Researcher: The binder covers a surface of helices and loops on a bacterial RES domain-containing protein, where hydrophobic patches lie beside acidic residues.

The target sequence is: MELTPPIQEINYTRTHRLIPSRFPPVGILNEVASPEDLTDIFELESWTNDRISEELGIIERIPPSEWVLGNPNATIIMAAFCHPRPGGSRFNDESVGAWYAALSLKTAHAEVLYHRQRELAEVGVLNTSFVMRDYVAEFKTNFHSLLARDSKFENYYDPISYRASQELGTRLRNMGSNGIVYRSVRDPKGKCVVCFRPRQVLNVRQGSHFEYKLSDTYPPSIHKLNSNAVS

The starting design, an 85-residue minibinder, is: HEPKDIKLFEEIMELRREALEDYKKKNPAVTQEQIEEFMQLLEDNRDTEIQKIALLKEAGFNQERTIHLMVLRALIIFEFRYVKY

In silico complex, binder last:
Amino acid sequence: MELTPPIQEINYTRTHRLIPSRFPPVGILNEVASPEDLTDIFELESWTNDRISEELGIIERIPPSEWVLGNPNATIIMAAFCHPRPGGSRFNDESVGAWYAALSLKTAHAEVLYHRQRELAEVGVLNTSFVMRDYVAEFKTNFHSLLARDSKFENYYDPISYRASQELGTRLRNMGSNGIVYRSVRDPKGKCVVCFRPRQVLNVRQGSHFEYKLSDTYPPSIHKLNSNAVS
Amino acid sequence: HEPKDIKLFEEIMELRREALEDYKKKNPAVTQEQIEEFMQLLEDNRDTEIQKIALLKEAGFNQERTIHLMVLRALIIFEFRYVKY
């Protein structure tokens, strides 16, 4: 029997997604591409076989009606869907990504620290620093909700295995869900969202930059960087 | 291949290099080695690239539109191959 969580109307005006700041804020999809351009490019691709164009296939997995183009931050939005992590994330597999955000910076930092510390420990790098850029976004729509403390939802919060939560996320996306609101595993009192629809990621803007310092000797530290030009 | 299609391909390759160099100026993580590698992949795919030019012309695309699509296509592929978000 397939479980479908209840729907909840959400209206979040400040959510936080942290990405490595080394990546540019402006990309090809922001300023150059139009829907007509992409349509013509994909038609051309259908006429030929071409090994150098695998990356276009990733964009094509997103229905044209859902593309975000010519819009400030279009590239950063579309990249979340086009570049799923190896092995996927909690609610998506490797076939297509999603936009993940926390309802507070505290929660966003906890999620970054957990994943970054595990990633670096697996390769033996325990002393490093890096800078993350905050992208602030809004969501005003209906999401499926896992917020209730219901034993039927326990599998979706597994701290290690994403198998059950990825099955749920894939099924809900295919049914037309806009996303899921859920409790943070890494910050127990925090809340997170995953958005399955690029056009539902609203009013994206840059927030602050944060320097993270990880050490095998001292606790992790996070320092907000002062930038008058960014805000 | 028709000589006009070959010459157009060579013009497109020049425009692609120029656009990738400009992209690199805005994106410090992009390296010259990545641009050179990608330009070589495009050159190695020369016959297919020239075939695409001919097919666009047969479908009724004018030369300006053909150049635009072929350059833009390469830029999108480059960004998604080498720039991970």

How do they meet?

Modeller: Mainly through the binder's second and third helices. All structures and outcomes here are computed predictions, untested by experiment. Each variant is compared with the baseline, the best design up to that point.

Researcher: Would p.Tyr82Asn help or hurt the interaction?

Modeller: Help, by prediction, and it becomes the baseline. Neither side chain at this third-helix position holds a steady target contact. Binder Leu41 newly packs against target Ile52, but the contacts offer no clear explanation.

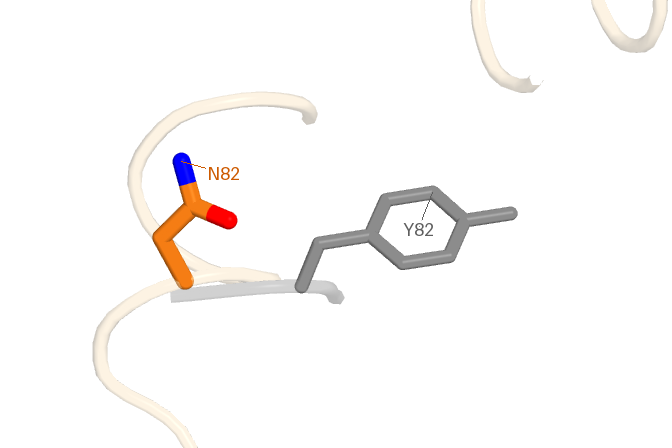
The p.Tyr82Asn site, with the old side chain gray and the new orange; target residues, blue in these close-ups, are too distant to appear. The close-ups each come from a single predicted structure, whose polar contacts are dashed; the text goes by what most predictions agree on, which may be fewer bonds.

Researcher: What does p.Leu55Phe/p.Phe80His do to binding?

Modeller: Decline, in the model. On the second helix, Phe55 keeps target Trp47 and adds Leu44. On the third, Phe80 touches target Leu29, Glu55, Ile59, Cys82 and His83, whereas histidine retains only Glu55. Losing that largely hydrophobic packing may outweigh the gain, though the mutations aren't separated.

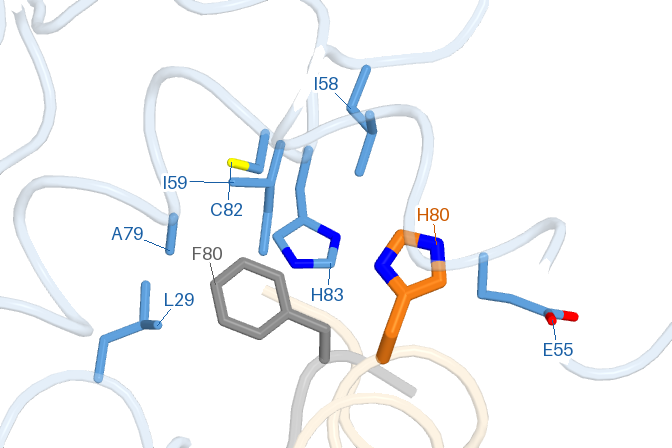
The p.Phe80His site with target residues including Leu29, Glu55, Ile59 and His83.

Researcher: Briefly: p.Leu72Val and binding?

Modeller: It is predicted to impair it. Leu72, on the third helix, lies against target Val32, Asp37 and Ile41. Valine keeps Ile41 and picks up Ala33 but loses the other two, probably because it is too short to span the patch.

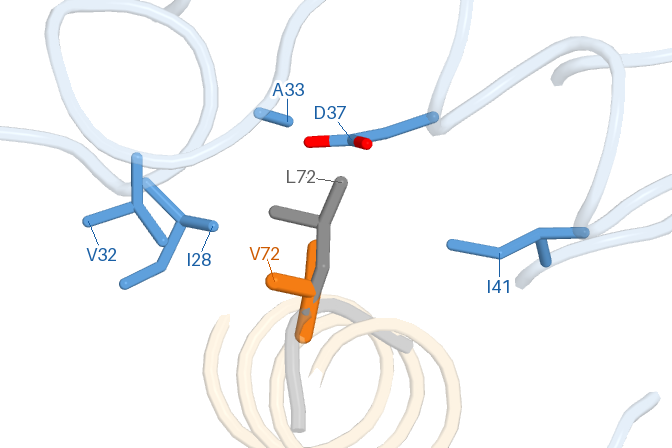
The p.Leu72Val site with target Val32, Ala33, Asp37 and Ile41.

Researcher: Does p.Arg65Asp sacrifice binding strength?

Modeller: Yes, a great deal of predicted strength. Arg65, early in the third helix, forms salt bridges with target Asp37 and Asp40. Aspartate makes no steady contact and presumably is repelled by those acids. Binder Phe80 also loses some packing.

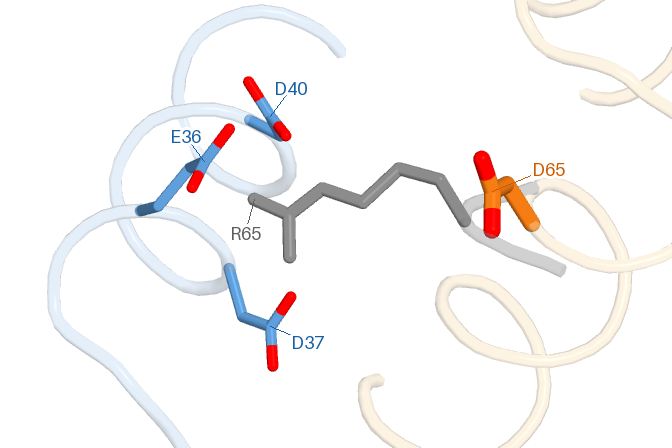
The p.Arg65Asp site with target Glu36, Asp37 and Asp40.

Researcher: Would you expect p.Asn27Leu/p.Leu72Ser to help the binder engage?

Modeller: No, it should hinder engagement. In the loop after the first helix, Asn27 touches target Pro24 and Pro25 and hydrogen-bonds to the Val26 backbone; leucine keeps only Pro24. Ser72 trades leucine's packing for a hydrogen bond to the target's Val32 backbone. Either change could be responsible.

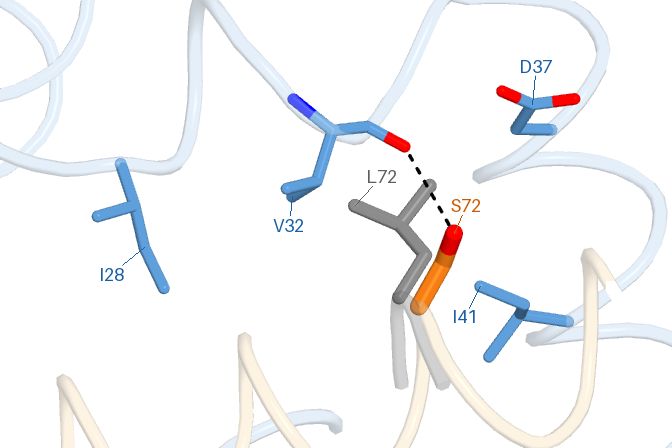
The p.Leu72Ser site with target Ile28, Val32, Asp37 and Ile41.

Researcher: Does p.Ile76Leu/p.Val83Phe help or hurt?

Modeller: It is predicted to help, and both third-helix mutations enter the baseline. Position 76 keeps target Leu29 and swaps Leu56 for Ile28. Phe83 meets target Phe23 and Pro24, as valine does. A larger ring may cover that nonpolar patch better, but neither mutation can take the credit alone.

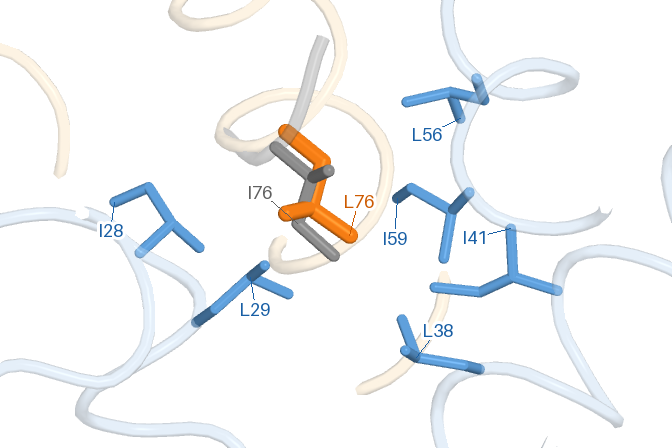
The p.Ile76Leu site with target residues including Ile28, Leu29 and Leu56.

Researcher: A verdict on the effect of p.Arg81Asn/p.Asn82Met?

Modeller: Improvement, as computed, so both are carried forward. Arg81 has a salt bridge to target Glu55, which asparagine only grazes. Met82, however, reaches target Pro24, where Asn82 has no steady partner, and binder Glu79 and Phe83 gain contact with target Thr75. The added packing plausibly offsets the lost bridge.

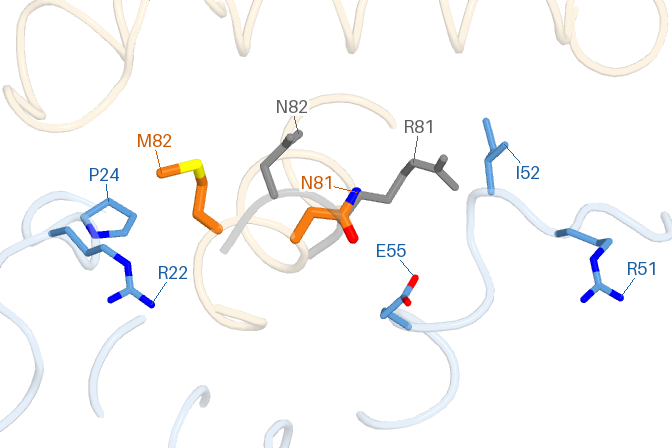
The p.Arg81Asn/p.Asn82Met sites with target residues including Pro24, Ile52 and Glu55.

Researcher: In short, p.Glu79Gln/p.Phe83Ile and binding?

Modeller: Predicted binding is severely impaired. On the third helix, Gln79 preserves glutamate's contacts, including hydrogen bonds to target Thr75 and the Ile28 backbone. Baseline Phe83 now spans target Phe23, Pro24, Thr75, Ile76, Ala79 and His83, and isoleucine misses Thr75 and Ile76. Reduced coverage may matter, as may removing the charge at 79.

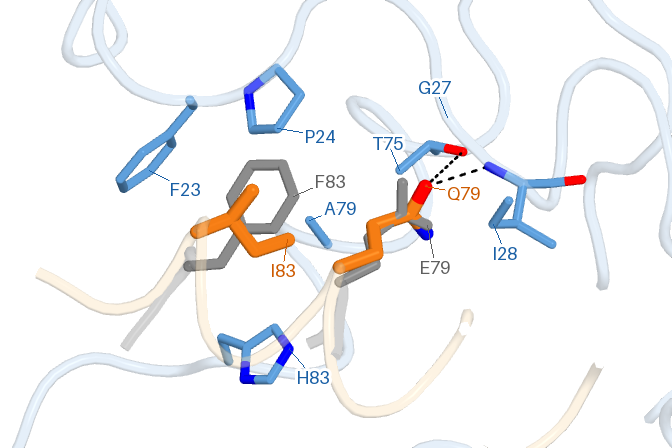
The p.Glu79Gln/p.Phe83Ile sites with target residues including Phe23, Ile28, Thr75 and His83.

Researcher: Is binding strength sacrificed with p.Tyr23Phe/p.Leu72Lys?

Modeller: Yes, heavily, according to the prediction. Binder position 23, on the first helix, keeps target Ile28 but loses Pro24. Lys72 touches target Val32 and hydrogen-bonds to its backbone, giving up Asp37 and Ile41. Like valine and serine, it seems a poor substitute for leucine's nonpolar bulk, although the other mutation may contribute.

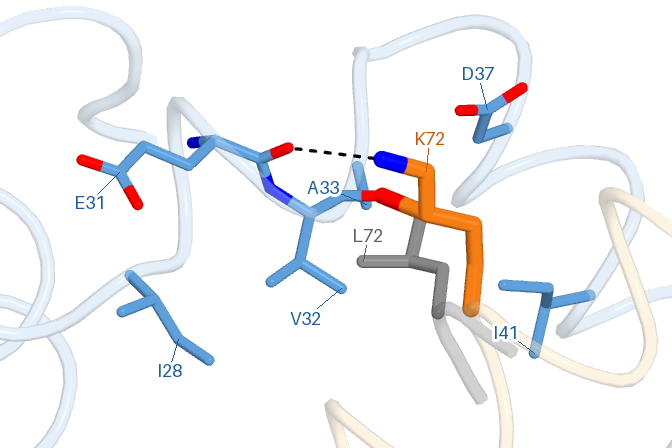
The p.Leu72Lys site with target residues including Val32, Asp37 and Ile41.

Researcher: Should p.Phe80Tyr help the binder engage the target?

Modeller: No, it should hinder engagement greatly. The ring keeps target Leu56, Ile59, Cys82 and His83, and adds Thr75, Met78 and a backbone hydrogen bond to His83. Yet it leaves Leu29, and the binder's Lys26 and Asn27 lose target Val26. Together with the histidine result, this suggests a pocket that prefers a wholly nonpolar ring.

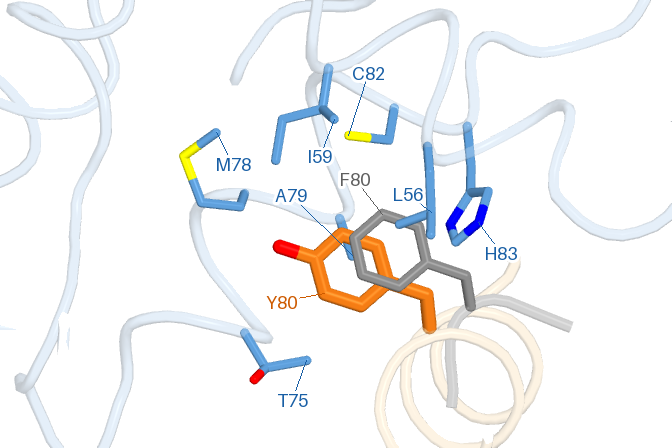
The p.Phe80Tyr site with target residues including Leu56, Ile59, Met78 and His83.

Researcher: Would p.Asn45Phe/p.Thr48Arg help or hurt?

Modeller: Hurt, by a wide predicted margin. On the second helix, Asn45 hydrogen-bonds to target Asp50 and touches Ile52, while Thr48 rests against Asp50. Neither replacement holds a steady contact, and the binder shifts position. One or both may be too bulky here, even though arginine's charge complements aspartate.

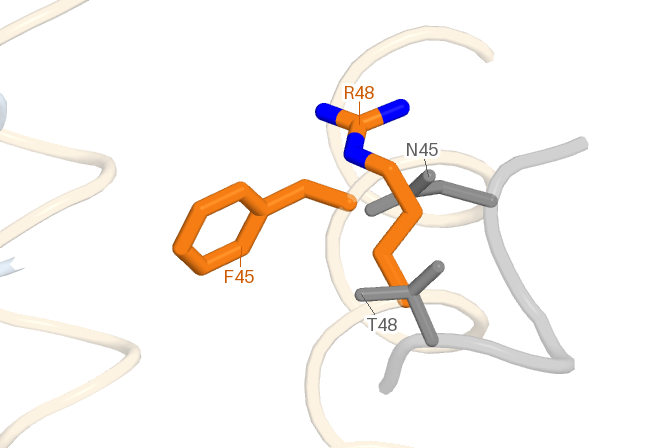
The p.Asn45Phe/p.Thr48Arg sites, with the old binder overlaid on the new pose and no target residue near enough to draw.

Researcher: Give me a verdict on p.Gln51His/p.Phe83Ile.

Modeller: Decline, the model says. Second-helix position 51 only brushes target Thr48 with either side chain. Ile83 again misses target Thr75 and Ile76, and binder Phe80 loses target Leu56 and His83. Two setbacks sharing isoleucine point toward a preference for phenylalanine, though neither isolates it.

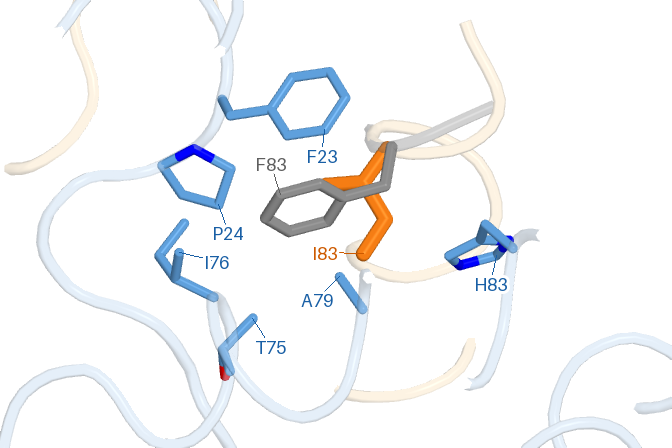
The p.Phe83Ile site with target residues including Phe23, Pro24, Thr75 and Ile76.

Researcher: Briefly, how does p.Leu56Ser/p.Tyr85Phe affect binding?

Modeller: It impairs predicted binding. Second-helix Leu56 packs against target Leu44 and Trp47; serine retains only Trp47. At the binder's tail, Tyr85 skims target Arg22 and Phe23, whereas phenylalanine settles against Phe23 and Arg85. The thinner hydrophobic contact at 56 is a plausible cause.

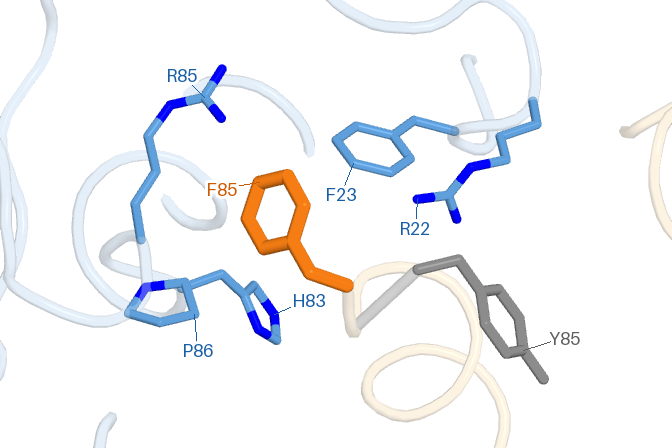
The p.Tyr85Phe site with target residues including Arg22, Phe23 and Arg85.

Researcher: Does p.Thr48Val/p.Tyr85Trp cost binding strength?

Modeller: No, predicted strength is about the same, and the baseline stays. Val48 touches target Asp50 as threonine does. Trp85 lies against target Phe23, Arg85 and Pro86 and hydrogen-bonds to the His83 backbone, while binder Lys84 loses packing against target Glu55. The extra tail contacts bring no evident net gain.

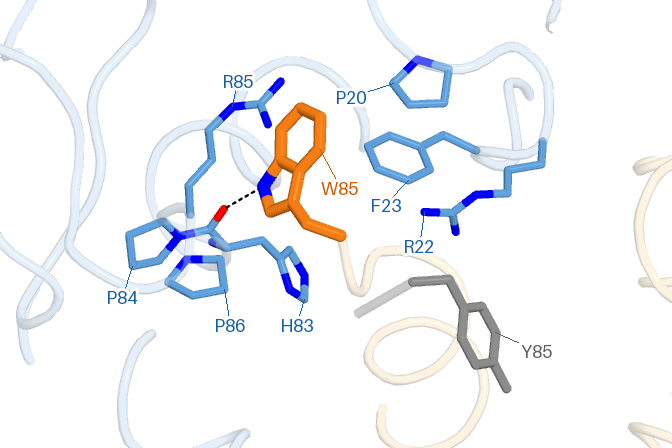
The p.Tyr85Trp site with target residues including Phe23, His83, Arg85 and Pro86.

Researcher: Would you expect p.Lys84Ile to aid engagement?

Modeller: No, it should hinder it badly. Lys84, at the end of the third helix, both packs against target Glu55 and forms a salt bridge with it. Isoleucine keeps only the packing, so the charge pair appears important, perhaps especially with binder Arg81 gone.

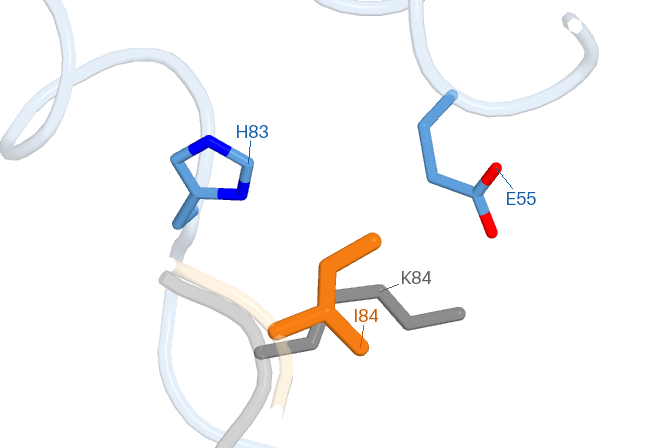
The p.Lys84Ile site with target Glu55 and His83.

Researcher: Which design comes out best overall?

Modeller: The one carrying p.Ile76Leu/p.Arg81Asn/p.Tyr82Met/p.Val83Phe. It is predicted to be far better than the start, with a confidently modelled interface.

Its sequence is: HEPKDIKLFEEIMELRREALEDYKKKNPAVTQEQIEEFMQLLEDNRDTEIQKIALLKEAGFNQERTIHLMVLRALLIFEFNMFKY

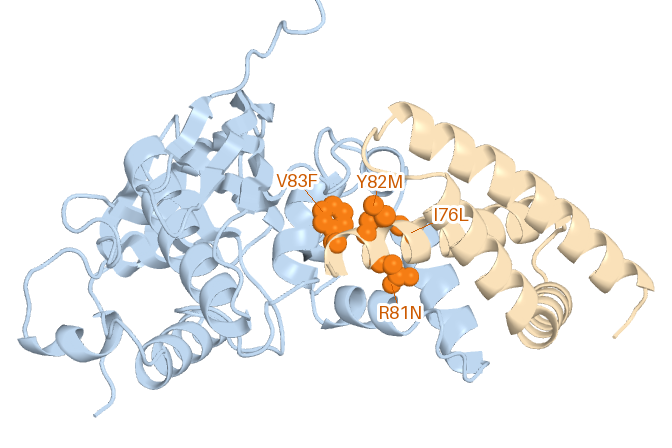
The final complex, with the target pale blue, the binder pale orange and side chains that differ from the start as orange spheres.

Researcher: What does this target want from a binder?

Modeller: The predictions favor a third helix with well-fitted hydrophobic side chains and positive charges near both ends. Single mutations give the clearest evidence: binder Leu72 against target Val32 and Ile41, Phe80 among target Leu29, Leu56 and Ile59, Arg65 with target Asp37 and Asp40, and Lys84 with target Glu55.

Paired mutations more tentatively support binder Leu76 against target Ile28 and Leu29, Met82 and Phe83 over the target's Phe23–Pro24 loop, Leu56 against target Leu44, and compact residues at 45 and 48 beside target Asp50.

The predictions argue against shortening Leu72 or making it polar, putting a polar group on the ring at 80, or removing the positive charge at 65 or 84. Extra contacts alone do not ensure better predicted binding.